# Mutations in a minibinder against a Synechococcales acylphosphatase

The target is an acylphosphatase from Synechococcales, and the binder is a helical minibinder of 76 residues.

Target sequence: MAKRLERDGQPNRSLRIPAERWRFRIRGLVQGVGYRAGCCRRAQELGLAGWVRNCSDGSVEVQAEGDEQRLTELRVWCEGGPPGARVDSVDGSRVATTGADWFEIRPNHFQGGALTR

Starting binder sequence: MTPDELAEYVQDARALRIFARLVEAGEAEASREDIEYARRQLDAFEELLAGSRELREEYADVLEDYREGRRRLEAQ

The predicted pose of the binder on its target:
């Protein structure tokens, strides 16, 4: 019955500050306009982890992990994109967190690489 | 055109080259969308370089990566 119940006087911090991981699919004139570099810079400014990549279907995909407010700010940036972009849609969903601690630009995703059949 | 955009094209060419080699080896399959993507990226990069002899010379190997990548995917 010692002081183990207090755990150094602090509750388990992970139970009180859930990180979230959101996935965006961005469609429009969004490739070849600096979208990935702008997204990466914005996400790093916001302290988010994850990645951004081009997909061979013409879209840009983002996964970002961190605080909900900061994820919302990144989504707002994604809806406008950099100068020269025309963003037609941003489709979002939640995915499982990974514990990522940095944001990077990832290699392109090829549709056939997903392997069908 | 910015250095960030140029760097992204360079990374894209490398990714295309790797994917095309996997397809050629029978370890991946290219979709119609992948082939169209390769064509778009090559056209866009050629257009980006069109106004500068210096850039065309500096990025000649990257341009060849795009051309080979597209050609290998189309050979399926």
């Amino acid at each position: 019955m010692a002081k183990r119940l207090e755990r150094d006087g602090q509750p388990n911090r992970s139970l009180r500050i859930p990180a979230e991981r959101w996935r965006f699919r961005i469609r429009g004139l969004v490739q070849g306009v600096g979208y990935r570099a702008g997204c990466c810079r914005r996400a790093q400014e916001l302290g988010l982890a994850g990645w951004v990549r081009n997909c061979s279907d013409g879209s840009v995909e983002v996964q970002a992990e961190g605080d909900e407010q900061r994820l919302t700010e990144l989504r707002v940036w994604c809806e406008g994109g950099p100068p020269g972009a025309r963003v037609d849609s941003v489709d979002g969903s939640r995915v499982a967190t990974t514990g990522a601690d940095w944001f990077e630009i990832r290699p392109n995703h090829f549709q056939g690489g997903a392997l069908t059949r | 055109m910015t250095p960030d955009e140029l760097a992204e094209y360079v990374q894209d060419a490398r990714a295309l080259r790797i994917f095309a080699r996997l397809v050629e080896a029978g370890e991946a399959e290219a979709s119609r969308e992948d082939i169209e993507y390769a064509r778009r990226q090559l056209d866009a990069f050629e257009e980006l370089l069109a106004g500068s002899r210096e850039l065309r010379e500096e990025y000649a190997d990257v341009l060849e990566d795009y051309r080979e990548g597209r050609r290998r995917l189309e050979a399926q």

The site includes a glycine-rich target loop (Q31 to G34), the following helix with R36 and R41, the segment around N54 and S56, and a C-terminal loop bearing N108 and F110. Binder helix 1 runs from the glycine-rich loop to target F110, while helix 2 meets target S56 and the C-terminal loop. All structures and binding effects described here are computed, not measured.

## F19I

In silico, F19I should sharply lower affinity relative to the starting design, which remains the current lead. Binder F19, in helix 1, rests against target F110, whereas the variant has no reliable bound pose. Isoleucine is also hydrophobic, so its shape is the likelier problem: branching next to the backbone may fit poorly against the target ring.

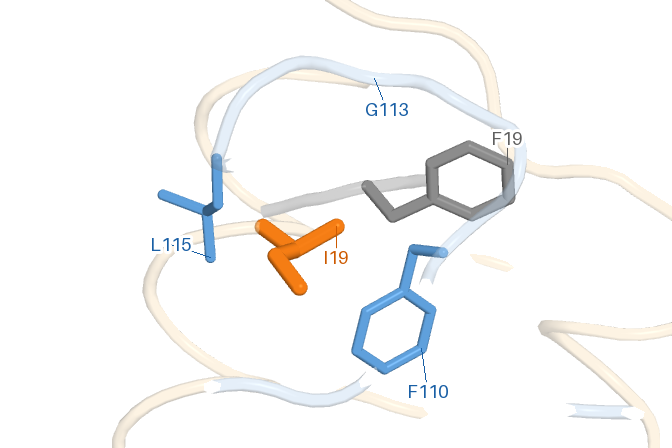
F19I beside target F110, G113 and L115, with the old side chain gray, the new one orange and target residues blue. Dashes in these pictures mark polar contacts in a single prediction; the text counts only contacts that most of the models share.

## D34N and Y37N

Together, D34N and Y37N make predicted binding much weaker. In helix 2, binder D34 hydrogen-bonds to target S56 and the backbone of Q111 and G112, while binder Y37 covers target S56 and F110 and bonds to N108. The variant cannot be placed with confidence and is dropped. Loss of the charge, the ring or both could be responsible.

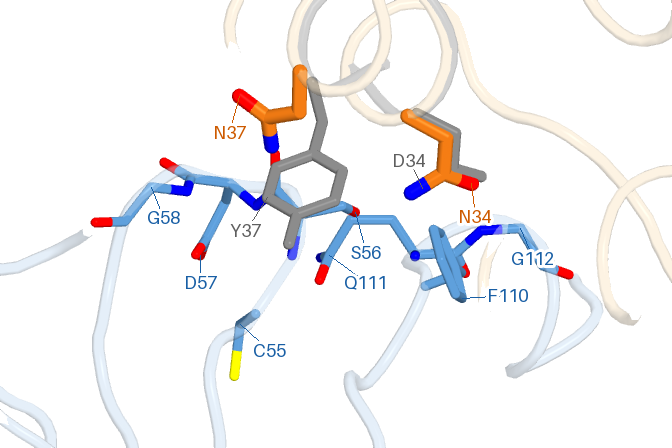
D34N and Y37N overlaid on the earlier pose, near target S56, F110, Q111 and G112.

## E8D

As a result of E8D, predicted affinity increases. Binder E8, in helix 1, forms a salt bridge with target R36. The shorter aspartate keeps that bridge and adds hydrogen bonds to the backbone of target G32, V33 and G34, while its own backbone bonds to R36. Binder Q11 also gains contact with target I105. Removing a methylene probably seats the carboxylate among the loop's backbone NH groups, which suit an anion. This variant becomes the current lead.

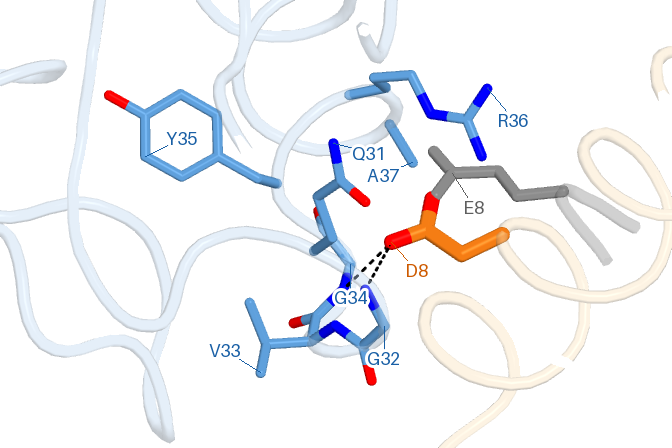
E8D with the target segment from Q31 to A37.

## D12R

The D12R change severely hurts modelled binding. In the current lead, D12 of helix 1 pairs with the charge of target R36 and hydrogen-bonds to target N54 and N108. With arginine, no dependable complex emerges, plausibly because a long, positive side chain now faces another arginine. The lead keeps D12.

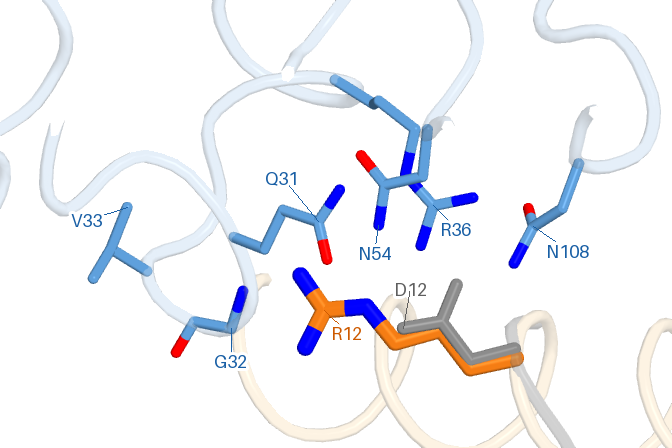
D12R superimposed on the earlier pose, with target R36, N54 and N108.

## Q11D

In silico, Q11D should leave affinity about the same. Binder Q11, in helix 1, lies against target I105, whereas aspartate only grazes target R36. The glutamine's contact with I105 therefore seems to contribute little. The lead is unchanged.

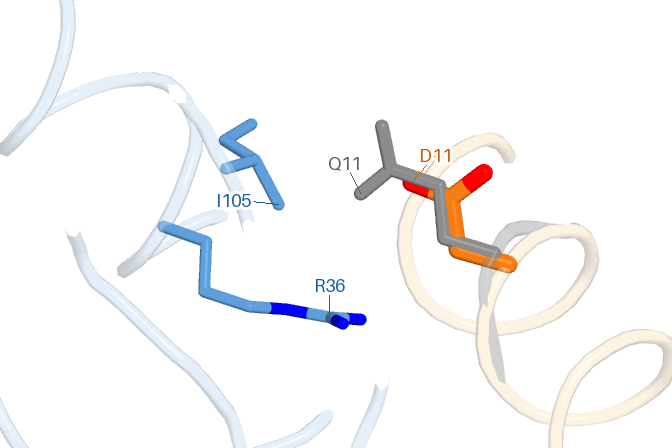
Q11D with target R36 and I105.

## E27F

E27F makes computed binding far weaker and is not kept. This binder loop position forms a backbone-to-backbone hydrogen bond with target L115 with either side chain. Phenylalanine adds contact with target R117, to which the backbone of binder G26 now also bonds, while binder A15 loses contact with target F110. These modest changes do not explain so large a drop.

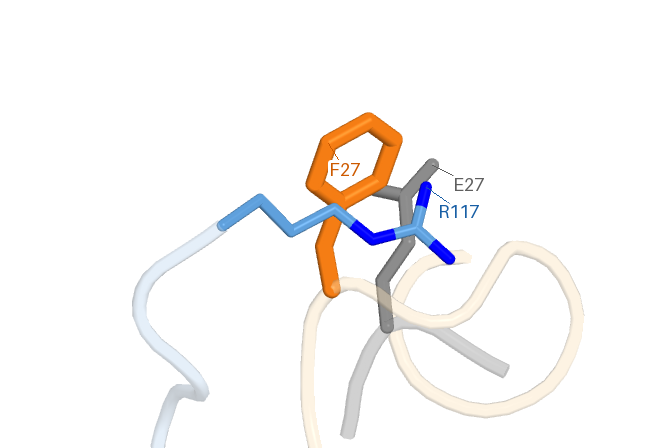
E27F with target R117.

## E5Q and I18R

With E5Q and I18R, both in helix 1, expected affinity increases. Binder Q5 keeps the glutamate's contact with target V33 and adds a hydrogen bond to the backbone of target G32. Binder I18 has no persistent partner, and R18 only brushes target P107. Binder A15 loses its contact with target F110, and binder Y37 its bond to target N108. The new bond at position 5 may account for the gain, but neither mutation is tested alone. Both enter the current lead.

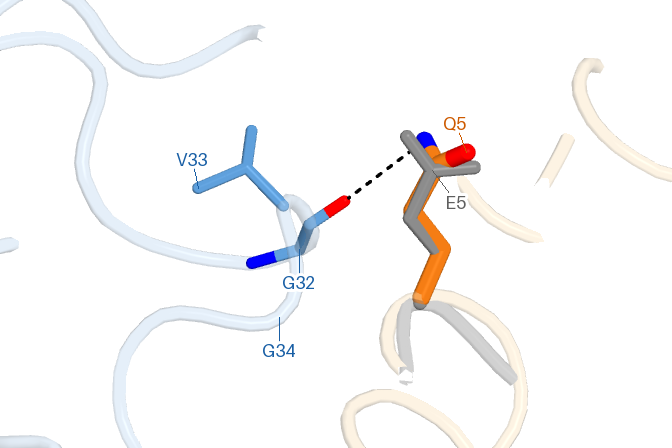
E5Q with target G32, V33 and G34.

## Q11I

The Q11I change is predicted to hurt binding badly. Isoleucine retains the contact with target I105 and adds one with target R36. However, binder D8 loses a hydrogen bond to the backbone of target Y35, and binder Y37 leaves target Q31 to bond with N108. The branched side chain may disturb the surrounding polar network, and Q11 stays.

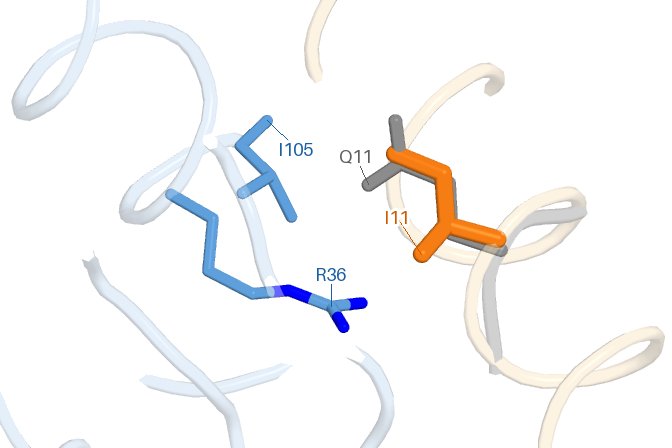
Q11I with target R36 and I105.

## D8I and L16I

In silico, D8I with L16I should greatly lower affinity. Binder I8 touches target A37 and I105 but gives up the loop hydrogen bonds and the R36 salt bridge. Binder D4 also loses its bridge to target R41, and binder Q5 its bond to target G32. Further along helix 1, position 16 contacts target F110 as either residue. Loss of the carboxylate is the likelier cause, though the pair does not isolate it. Neither mutation is kept.

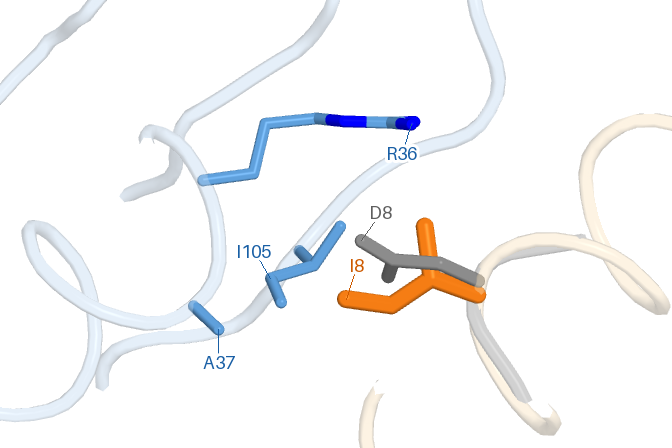
D8I with target R36, A37 and I105, the old binder overlaid on the new pose.

## Y37W

Y37W makes predicted binding much stronger and joins the current lead. Like the tyrosine, tryptophan hydrogen-bonds to target Q31 and lies against target S56 and F110, although it no longer packs against Q31. Target F110 gains contact with binder A15 and loses it with binder L16. The contacts change little for such a gain, but the larger indole may cover this surface more fully while still donating a hydrogen bond.

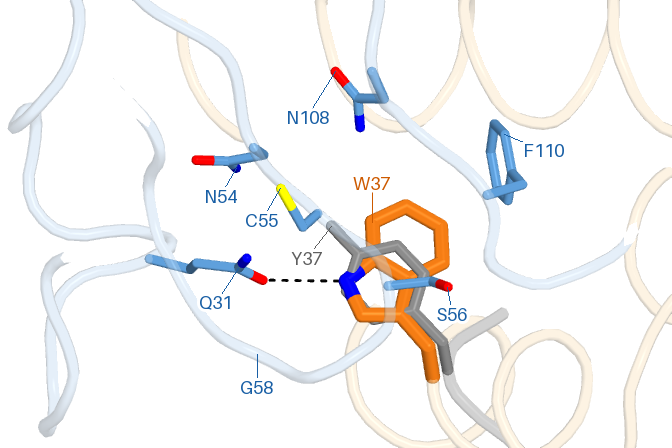
Y37W among target Q31, N54, S56, N108 and F110.

## R40H

After R40H, computed affinity holds. Binder R40, in helix 2, only skims target S56 and G58, and histidine makes no lasting contact. The position appears peripheral, and the lead keeps arginine.

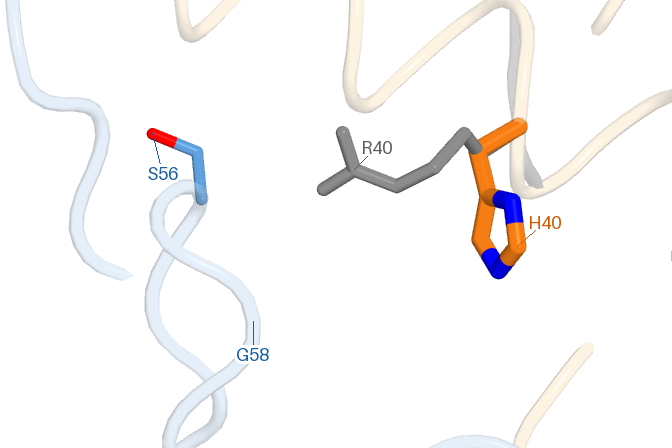
R40H with target S56 and G58.

## S31G

The S31G change is roughly neutral for modelled binding and is not adopted. Binder S31, in the loop before helix 2, sits against target Q111, while glycine makes only a glancing contact with target G112. The serine side chain seems dispensable.

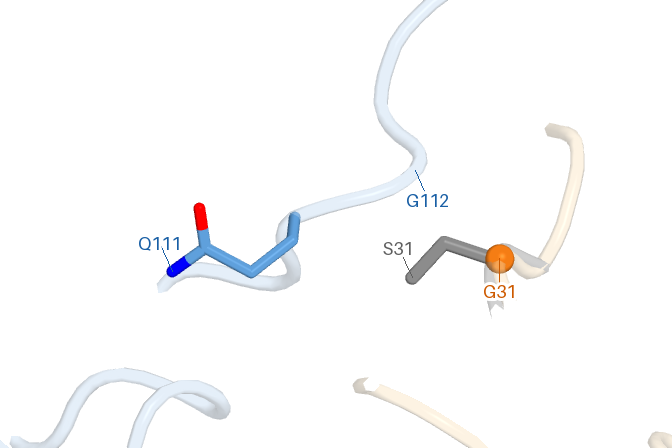
S31G with target Q111 and G112.

## F19L and S31A

In silico, F19L with S31A should not appreciably alter affinity. Binder L19 still meets target F110, and binder A31 still meets target Q111. Nearby contacts rearrange: binder E27 and E29 release target L115, the E29 backbone bond moves from target G113 to G112, and binder E33 bonds to target S56. Leucine thus appears tolerated where isoleucine is not, consistent with a shape requirement, although the two variants also differ elsewhere. The lead is unchanged.

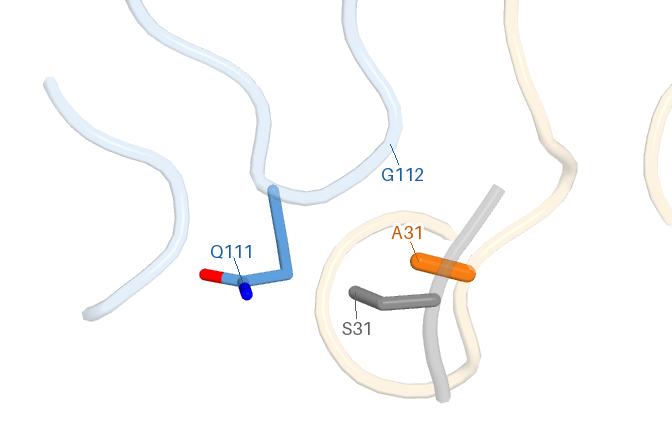
S31A with target Q111 and G112.

## D34F

D34F makes expected binding far weaker, leaving no trustworthy pose. Phenylalanine cannot replace the aspartate's hydrogen bonds to target S56 and the backbone of Q111 and G112, and its ring probably crowds this polar spot. The lead retains D34.

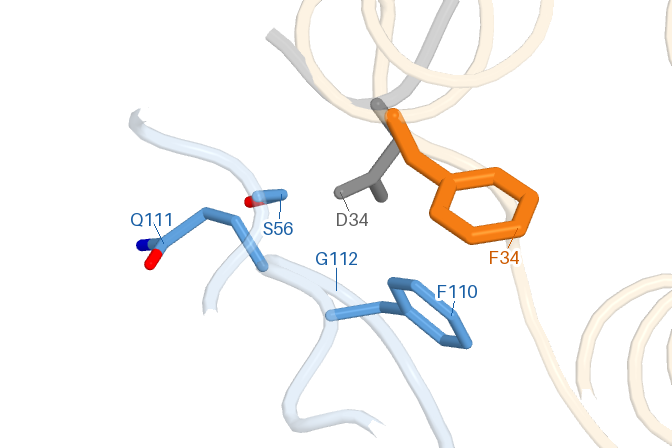
D34F with target S56, F110, Q111 and G112.

## A28M

With A28M, predicted affinity holds. In the binder loop, A28 lightly touches target G113, A114 and L115, while methionine settles against G113. This firmer contact with the target's tail apparently adds little, and the mutation is not carried forward.

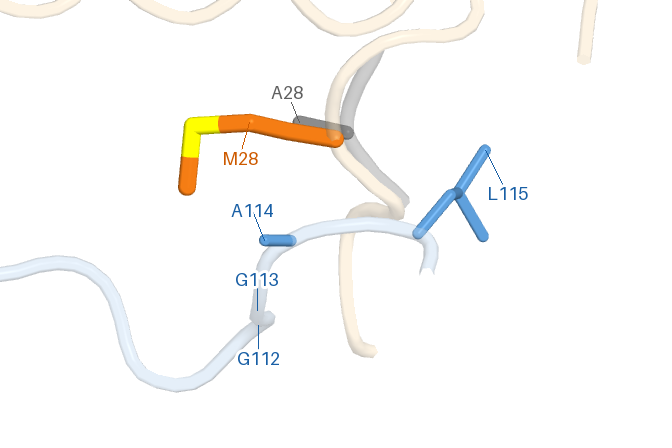
A28M with target G112 to L115.

## D34Y

The D34Y change greatly hurts computed binding and is discarded. No convincing bound arrangement replaces the aspartate's contacts with target S56, F110, Q111 and G112. Adding a hydroxyl does not rescue an aromatic ring here, which suggests that the site needs a compact hydrogen-bond acceptor.

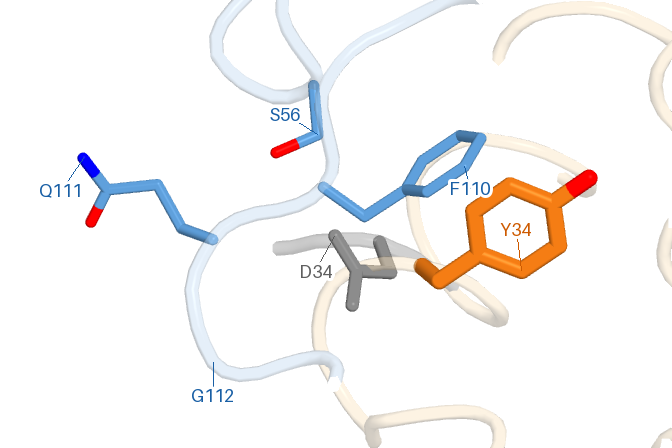
D34Y with target S56, F110, Q111 and G112.

## A15G

In silico, A15G should have little effect on affinity. Binder A15, in helix 1, nestles against target N108 and F110, which glycine scarcely reaches. Binder L16 regains contact with target F110, perhaps offsetting the missing methyl group. Alanine stays in the lead.

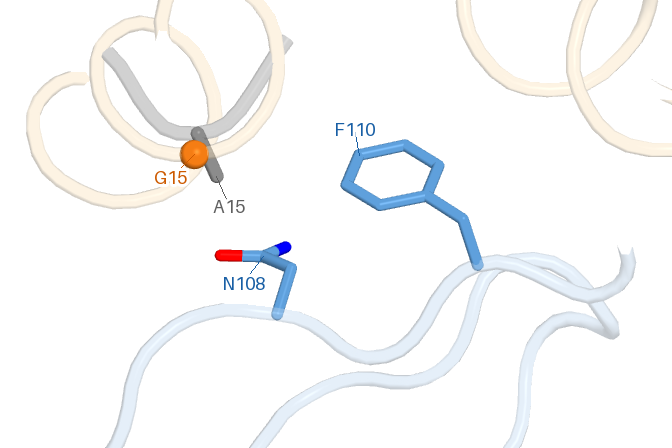
A15G with target N108 and F110.

## A15E

A15E makes essentially no difference to predicted binding and is not retained. Glutamate keeps the contacts with target N108 and F110, reaches P107 and hydrogen-bonds to the N108 backbone. The cost of desolvating and ordering a flexible, charged side chain may cancel these gains.

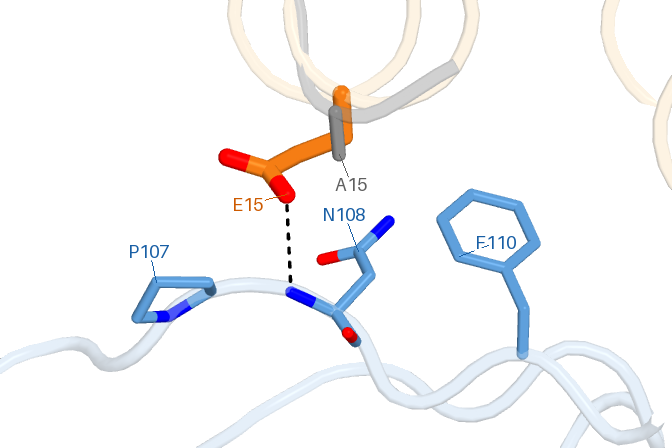
A15E with target P107, N108 and F110.

## D12H

As a result of D12H, modelled affinity falls steeply, and the binder has no well-defined placement. Histidine is bulkier than aspartate and mostly uncharged, so it probably cannot sustain the network with target R36, N54 and N108. Together with D12R, this points to a need for the small acidic residue, which the lead keeps.

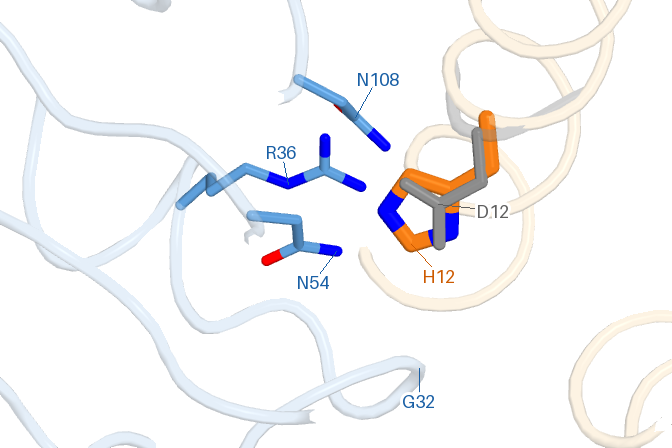
D12H overlaid on the earlier pose, with target G32, R36, N54 and N108.

## E5Q, E8D, I18R and Y37W combined

The best design carries these four mutations. Its predicted binding is far better than that of the start, and its interface is modelled with confidence.

Final binder sequence: MTPDQLADYVQDARALRRFARLVEAGEAEASREDIEWARRQLDAFEELLAGSRELREEYADVLEDYREGRRRLEAQ

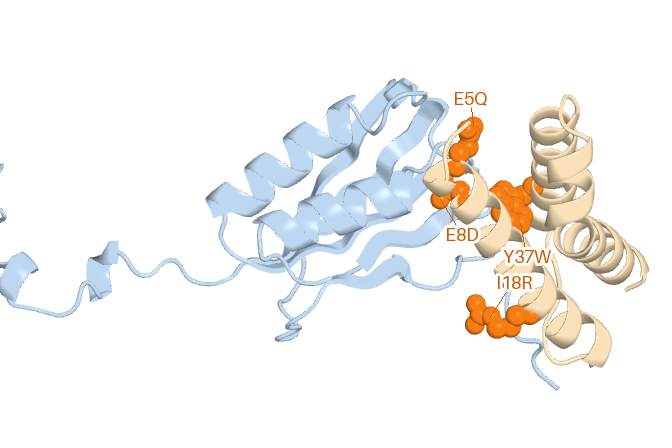
The whole final complex, with the target pale blue, the binder pale orange and side chains that differ from the start as orange spheres.

## What this target wants from a binder

The predictions favor short acidic side chains at three binder positions. D8 engages the target backbone from G32 to Y35 along with R36, D12 links target R36, N54 and N108, and D34 joins target S56 to the backbone of Q111 and G112. Binder D4 adds a salt bridge to target R41, though it is not varied, and binder Q5, favored jointly with R18, bonds to target G32.

Around target F110, the predictions favor tryptophan at binder position 37 and phenylalanine, or apparently leucine, at 19. Binder positions 15, 28, 31 and 40 tolerate the substitutions tried without benefit.

The predictions disfavor bulky or positive replacements for the three aspartates, isoleucine at binder positions 11 and 19, and phenylalanine at 27. Extra contacts alone are a poor guide, since several variants add them while predicted binding holds or weakens.